A tyrosine, in a loop rich in serine and threonine, stands out at this site on the PpiC domain of foldase protein PrsA 1 from Lactiplantibacillus plantarum. The binder is an antibody Fv, numbered sequentially along each chain. All structures and binding outcomes here are computed, not measured.

Target: EPKVTVQHILVAKSATADKVLDALKKDSSQANFTKLAKKYSTDTTTKNDGGKLSAFDNTNTSYSSKFLTAAFKLKNGEYTTSAVKTSNGYEIIRMIK

Starting design, our initial lead: VH: EVQLQQSGPELVKPGASVKMSCKASGYTFNNLFDHWVKQKPGQGLEWIGFIILDTGVTKYNEKFKGKATLTSDKSSSTAYMELSSLTSKDSAVYYCARVSDEVNAIAYWGQGTTLTVSS VL: DVLMTQTPLSLPVSLGDQASISCRSSQSLQNQFGNYRLEWYLQKPGQSPKLLIYKGSNRLSGVPDRFSGSGSGTDFTLKISRVEAEDLGVYYCFQSLHSPLTFGGGTKLEIK

## Variant 1

Problem: Heavy-chain L32 grazes target S65, and light-chain R37 hydrogen-bonds to the target's T61 backbone. What do L32H and R37Y do?

Solution: Predicted affinity falls. The histidine packs on S65 and the tyrosine bonds to the target's S62 backbone, but heavy-chain N104 and light-chain N31 lose their bonds to this loop. The ring may crowd that polar network.

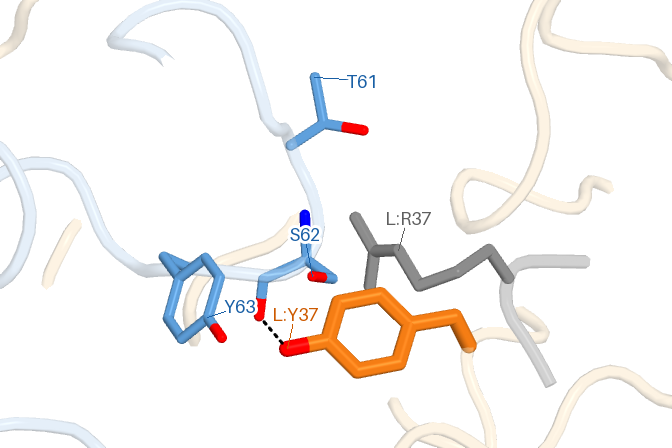
Light-chain R37Y by target T61, S62 and Y63, with the old side chain gray, the new orange and the target blue. Each close-up shows one of several predicted models, with close polar atoms joined by dashes; some don't hold up in repeat predictions, and the text doesn't count them.

## Variant 2

Problem: Heavy-chain V57 rests on target N58, while light-chain L101 has no steady contact. How do V57T and L101F fare?

Solution: Predicted affinity rises, making this the current lead. The threonine meets target E1, heavy-chain I52 takes over N58, and the phenylalanine reaches target T61, perhaps filling space that leucine leaves empty.

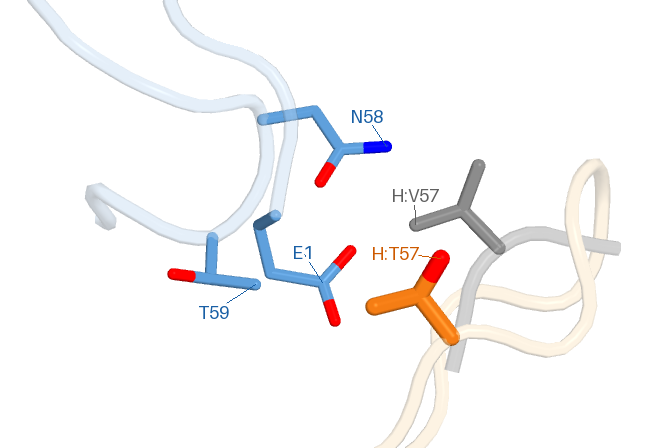
Heavy-chain V57T near target E1, N58 and T59.

## Variant 3

Problem: Heavy-chain D101 bonds to the backbone of target S65 and K66, and the light-chain S96 backbone to target T61. What follows from D101A and S96Y?

Solution: Predicted affinity holds level, and the current lead stays. The pose shifts: the alanine's backbone bonds to target S87, and the tyrosine packs on T61. New bonds from heavy-chain N31 and L32 to S65 may offset the losses.

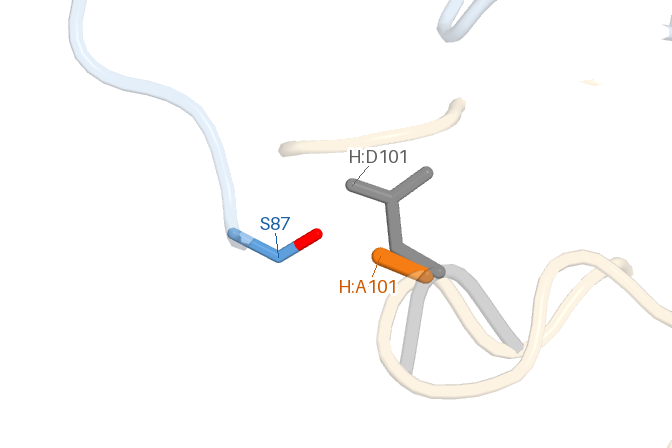
Heavy-chain D101A near target S87, with the old binder laid onto the new pose.

## Variant 4

Problem: Heavy-chain E102 skims target S87, and light-chain F33 lies against target H8, L53 and Y63. What happens with E102F and F33I?

Solution: A rise in predicted affinity carries both edits forward. The new phenylalanine still only skims S87, and the isoleucine keeps just Y63. Light-chain Q32 gains contacts with target L53 and S54, possibly because its smaller neighbour makes room.

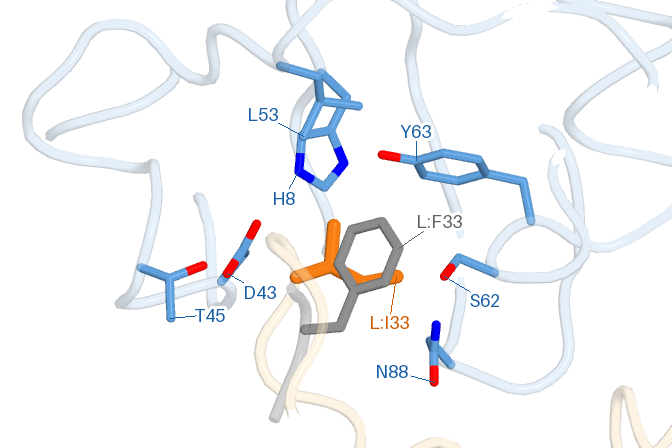
Light-chain F33I near target H8, L53 and Y63.

## Variant 5

Problem: Heavy-chain N104 bonds to the backbone of target T61 and S62, and light-chain G34 brushes target T45. Where do N104F and G34S take us?

Solution: Predicted affinity falls sharply. The pose shifts, the phenylalanine spreads over target S62, Y63, S64 and N88, and the serine finds no steady partner. Packing probably cannot replace the amide's hydrogen bonds, though losing glycine's flexibility may also matter.

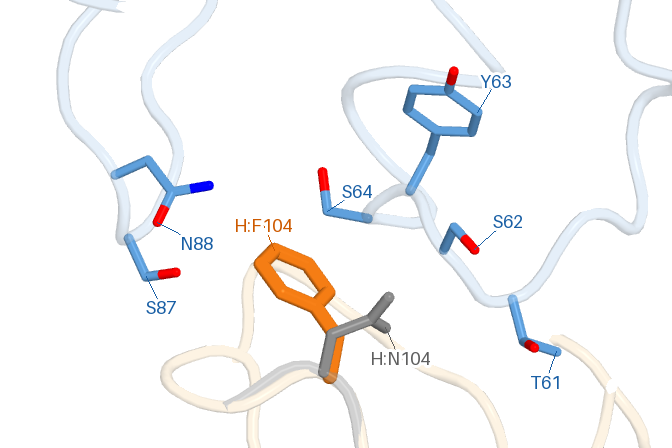
Heavy-chain N104F near target T61, S62 and S64, with the old binder laid onto the new pose.

## Variant 6

Problem: Heavy-chain F50 covers target T59 and T61, and light-chain R37 bonds to the T61 backbone. What comes of F50T and R37K?

Solution: The result is a large fall in predicted affinity. Lysine keeps the bond, whereas threonine loses steady contact and light-chain N31 loses its bond to target S62. The missing ring is the likelier cause, although neither edit is tested alone.

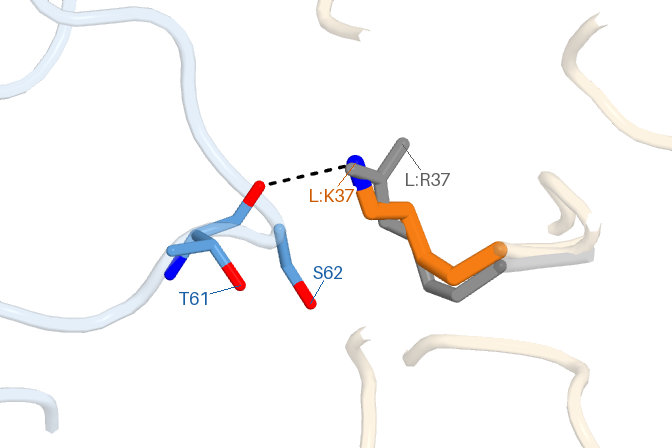
Light-chain R37K beside target T61 and S62.

## Variant 7

Problem: Light-chain R37 bonds to target T61, and light-chain L97 grazes target S62. How do R37M and L97M compare?

Solution: Predicted affinity falls. The methionine at 37 packs on S62 but loses the T61 bond, while that at 97 remains marginal. Bonds from light-chain N31 and S96 also change or vanish, suggesting that arginine helps organize its neighbours.

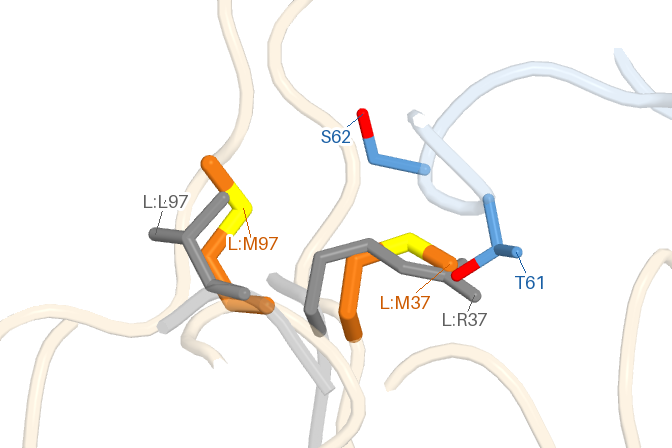
Light-chain R37M and L97M beside target T61 and S62.

## Variant 8

Problem: Light-chain N31 hydrogen-bonds to target S62, which light-chain L97 only brushes. What about N31V and L97W?

Solution: Predicted affinity falls steeply, and no reliable pose emerges, so contacts cannot explain it. Valine lacks a side-chain hydrogen-bonding group, and tryptophan may be too bulky here.

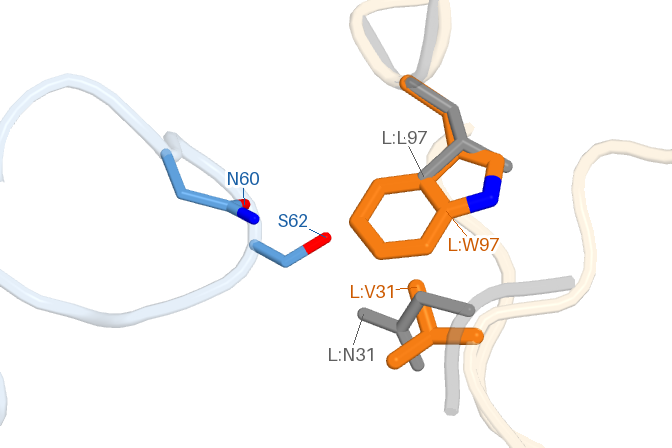
Light-chain N31V and L97W near target N60 and S62, with the variant laid onto the earlier pose.

## Variant 9

Problem: Light-chain N31 bonds to target S62, and the light-chain S96 backbone to target T61. What do N31I and S96N bring?

Solution: They bring a fall in predicted affinity. The new asparagine preserves the backbone bond, but isoleucine merely packs on S62, and light-chain Q32 loses its bond to target Y63. The S62 hydroxyl seems to want a well-placed polar partner.

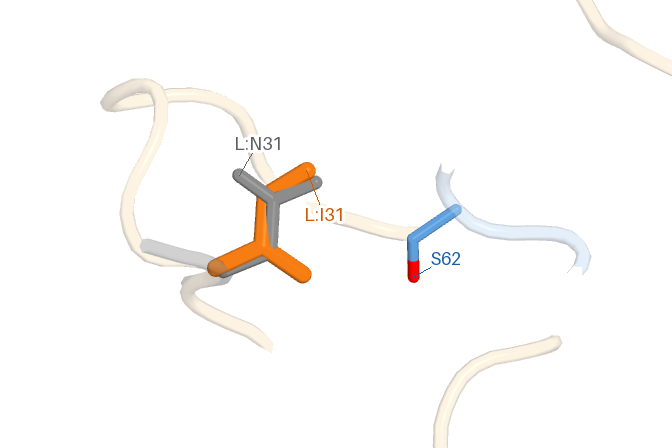
Light-chain N31I beside target S62.

## Variant 10

Problem: Heavy-chain N30 has no steady contact, while light-chain Q32 engages target T45, L53, S54 and Y63. What is the effect of N30W and Q32E?

Solution: Predicted affinity rises, and this becomes the current lead. Tryptophan packs on target S65, K66 and T69, bonding to S65 through its backbone. Glutamate keeps its predecessor's contacts except the Y63 bond, and light-chain I33 gains target D43. Covering the helix plausibly helps, but either edit could contribute.

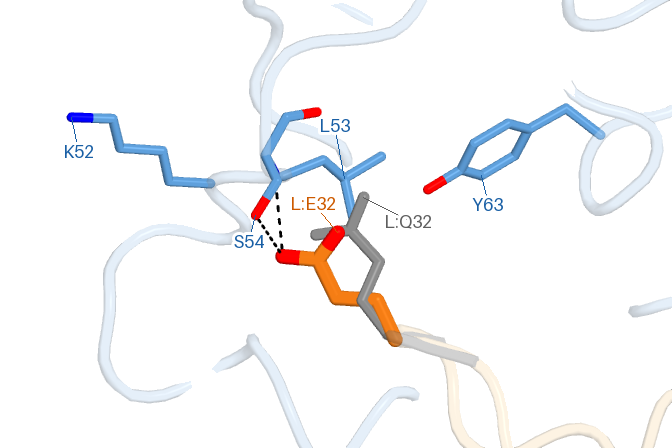
Light-chain Q32E near target K52, L53, S54 and Y63.

## Variant 11

Problem: Heavy-chain F50 packs on target T59 and T61, and light-chain E32 bonds to target S54. How does the design take F50N and E32I?

Solution: Predicted affinity falls a long way, leaving no trustworthy pose to inspect. The edits remove an aromatic face and a hydrogen-bond acceptor together, and either loss could be responsible.

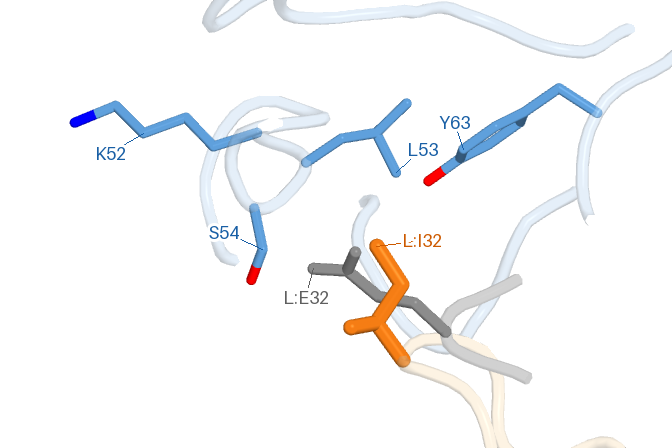
Light-chain E32I near target L53, S54 and Y63.

## Variant 12

Problem: Heavy-chain W30 covers target S65, K66 and T69, while light-chain Y36 has no steady partner. What follows from W30Y and Y36N?

Solution: Predicted affinity is about unchanged, so the current lead stands. The new tyrosine touches only K66, and the asparagine makes no steady contact. A smaller ring on K66 may be enough.

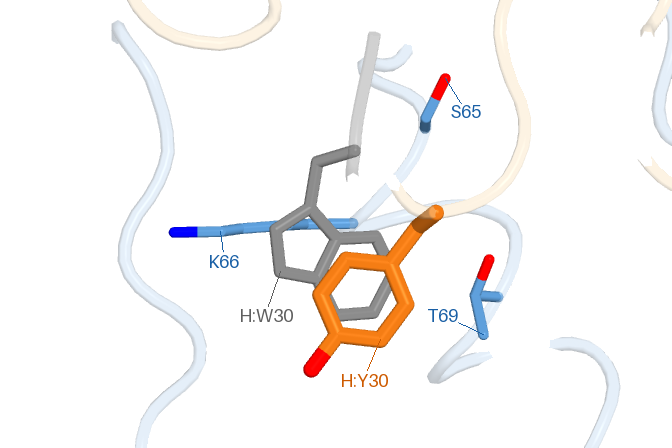
Heavy-chain W30Y near target S65, K66 and T69.

## Variant 13

Problem: Heavy-chain W30 lies on the target helix at K66, and light-chain R37 bonds to target T61. What do W30D and R37T do?

Solution: Predicted affinity falls. Neither short side chain keeps steady contact, and aspartate forms no salt bridge with K66. Both positions probably need more reach.

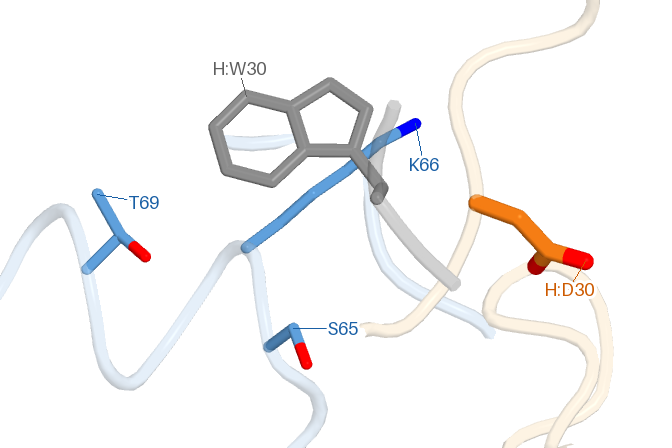
Heavy-chain W30D near target S65, K66 and T69.

## Variant 14

Problem: Light-chain E32 bonds to target S54, and light-chain F101 packs on target T61. What if E32Q and F101L restore the starting residues?

Solution: Down goes predicted affinity. Glutamine regains the bond to target Y63, but leucine hardly reaches T61, and heavy-chain N104 and light-chain N31 each lose a bond. The ring may steady that network, although the glutamate's charge could matter too.

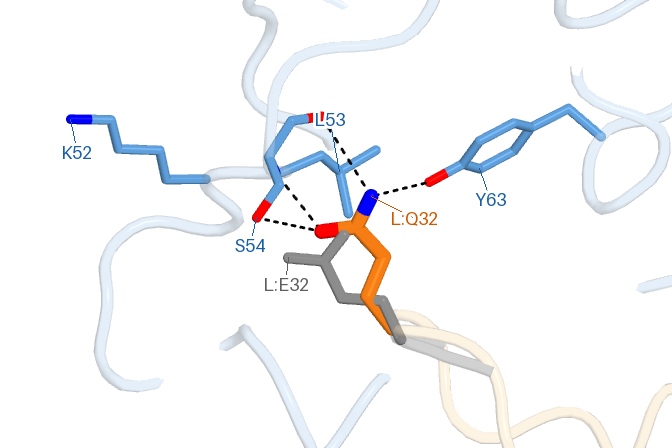
Light-chain E32Q near target L53, S54 and Y63.

## Variant 15

Problem: Heavy-chain F33 packs on target T61 and L68, and light-chain I33 on target D43 and Y63. How do F33W and I33V fare?

Solution: Predicted affinity falls heavily. Tryptophan adds target T59, but heavy-chain F50 loses T61 and heavy-chain I52 loses target N58, while valine loses Y63. One side chain may be too large and the other too short.

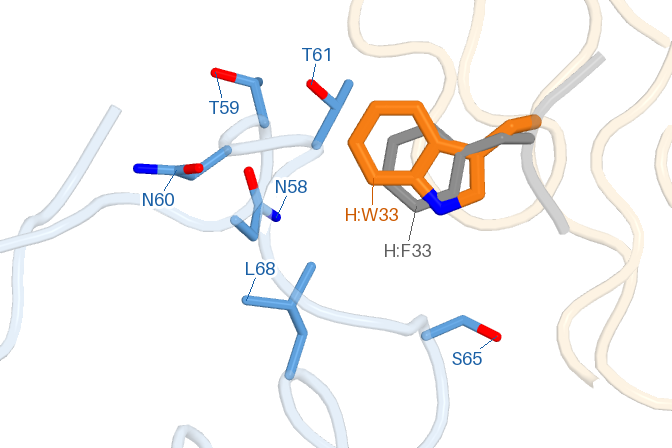
Heavy-chain F33W near target T59, T61 and L68.

## Variant 16

Problem: Light-chain R37 bonds to target T61, and light-chain L97 skims target S62. What happens with R37Y and L97Y?

Solution: There is a steep fall in predicted affinity. Both tyrosines pack on S62, and the one at 37 bonds to its backbone, but light-chain N31 loses S62 entirely. The rings appear to displace a better partner.

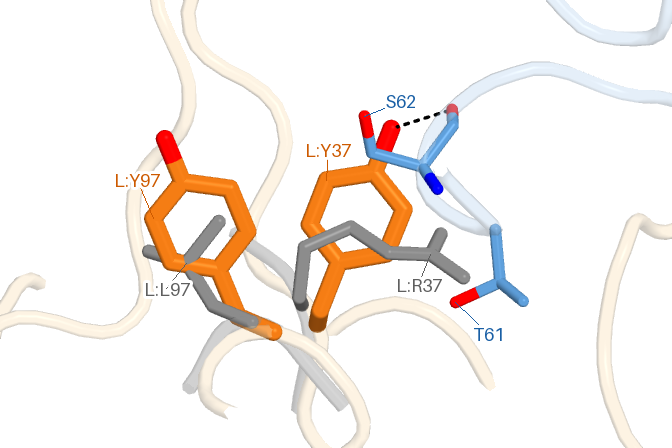
Light-chain R37Y and L97Y beside target T61 and S62.

## Variant 17

Problem: Light-chain N31 and E32 bond to target S62 and S54, respectively. What comes of N31R and E32W?

Solution: Predicted affinity falls far. Arginine bonds to target Y63 instead of S62, tryptophan leaves S54 for target T45 and Y63, and light-chain I33 loses its packing. These larger residues probably cannot reproduce the original hydrogen-bond geometry.

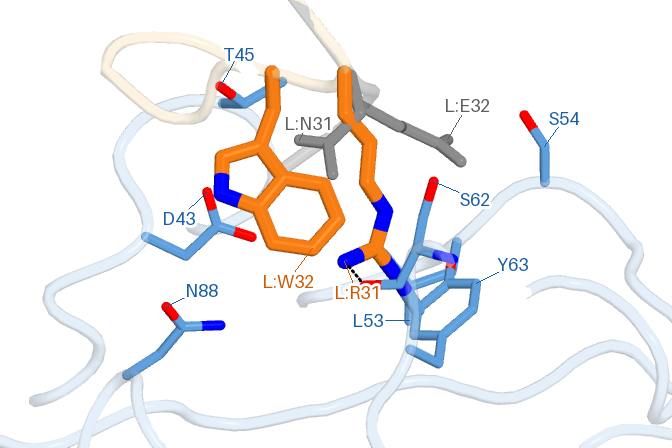
Light-chain N31R and E32W near target S54, S62 and Y63.

## What the target wants

Variant 10 is the best design, with predicted affinity far above the start and a confidently modelled interface. It carries heavy-chain N30W, V57T and E102F, and light-chain Q32E, F33I and L101F.

Final design: VH: EVQLQQSGPELVKPGASVKMSCKASGYTFWNLFDHWVKQKPGQGLEWIGFIILDTGTTKYNEKFKGKATLTSDKSSSTAYMELSSLTSKDSAVYYCARVSDFVNAIAYWGQGTTLTVSS VL: DVLMTQTPLSLPVSLGDQASISCRSSQSLQNEIGNYRLEWYLQKPGQSPKLLIYKGSNRLSGVPDRFSGSGSGTDFTLKISRVEAEDLGVYYCFQSLHSPFTFGGGTKLEIK

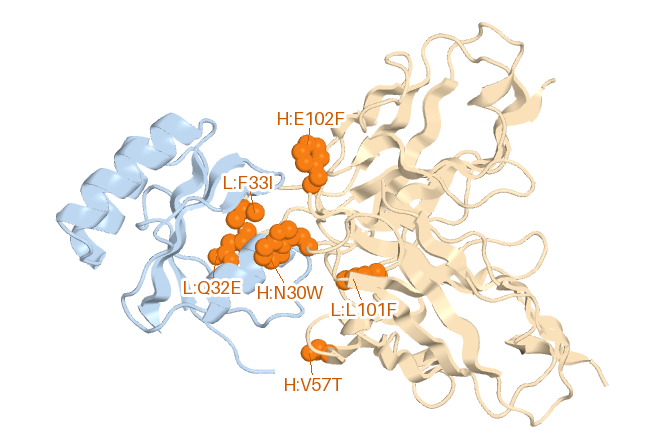
The final complex, with the target pale blue, the binder pale orange and the changed side chains as orange spheres.

Because edits come in pairs, preferences at single positions are inferences. At target T61 and S62, the predictions favor precise hydrogen bonding from heavy-chain N104 and light-chain N31 and R37. Around these they favor phenylalanines packing on T61: heavy-chain F33 and F50, and light-chain F101.

At the edges, they favor an aromatic residue at heavy-chain 30 against target K66, a polar residue such as glutamate at light-chain 32 facing target S54, and isoleucine at light-chain 33 against target Y63.

They disfavor trading the central polar groups for hydrophobic ones, shrinking heavy-chain F50, enlarging heavy-chain F33, and crowding target S62 with rings at light-chain 37 or 97. Extra contacts tend to come with lower predicted affinity when they cost the hydrogen bonds to that central loop.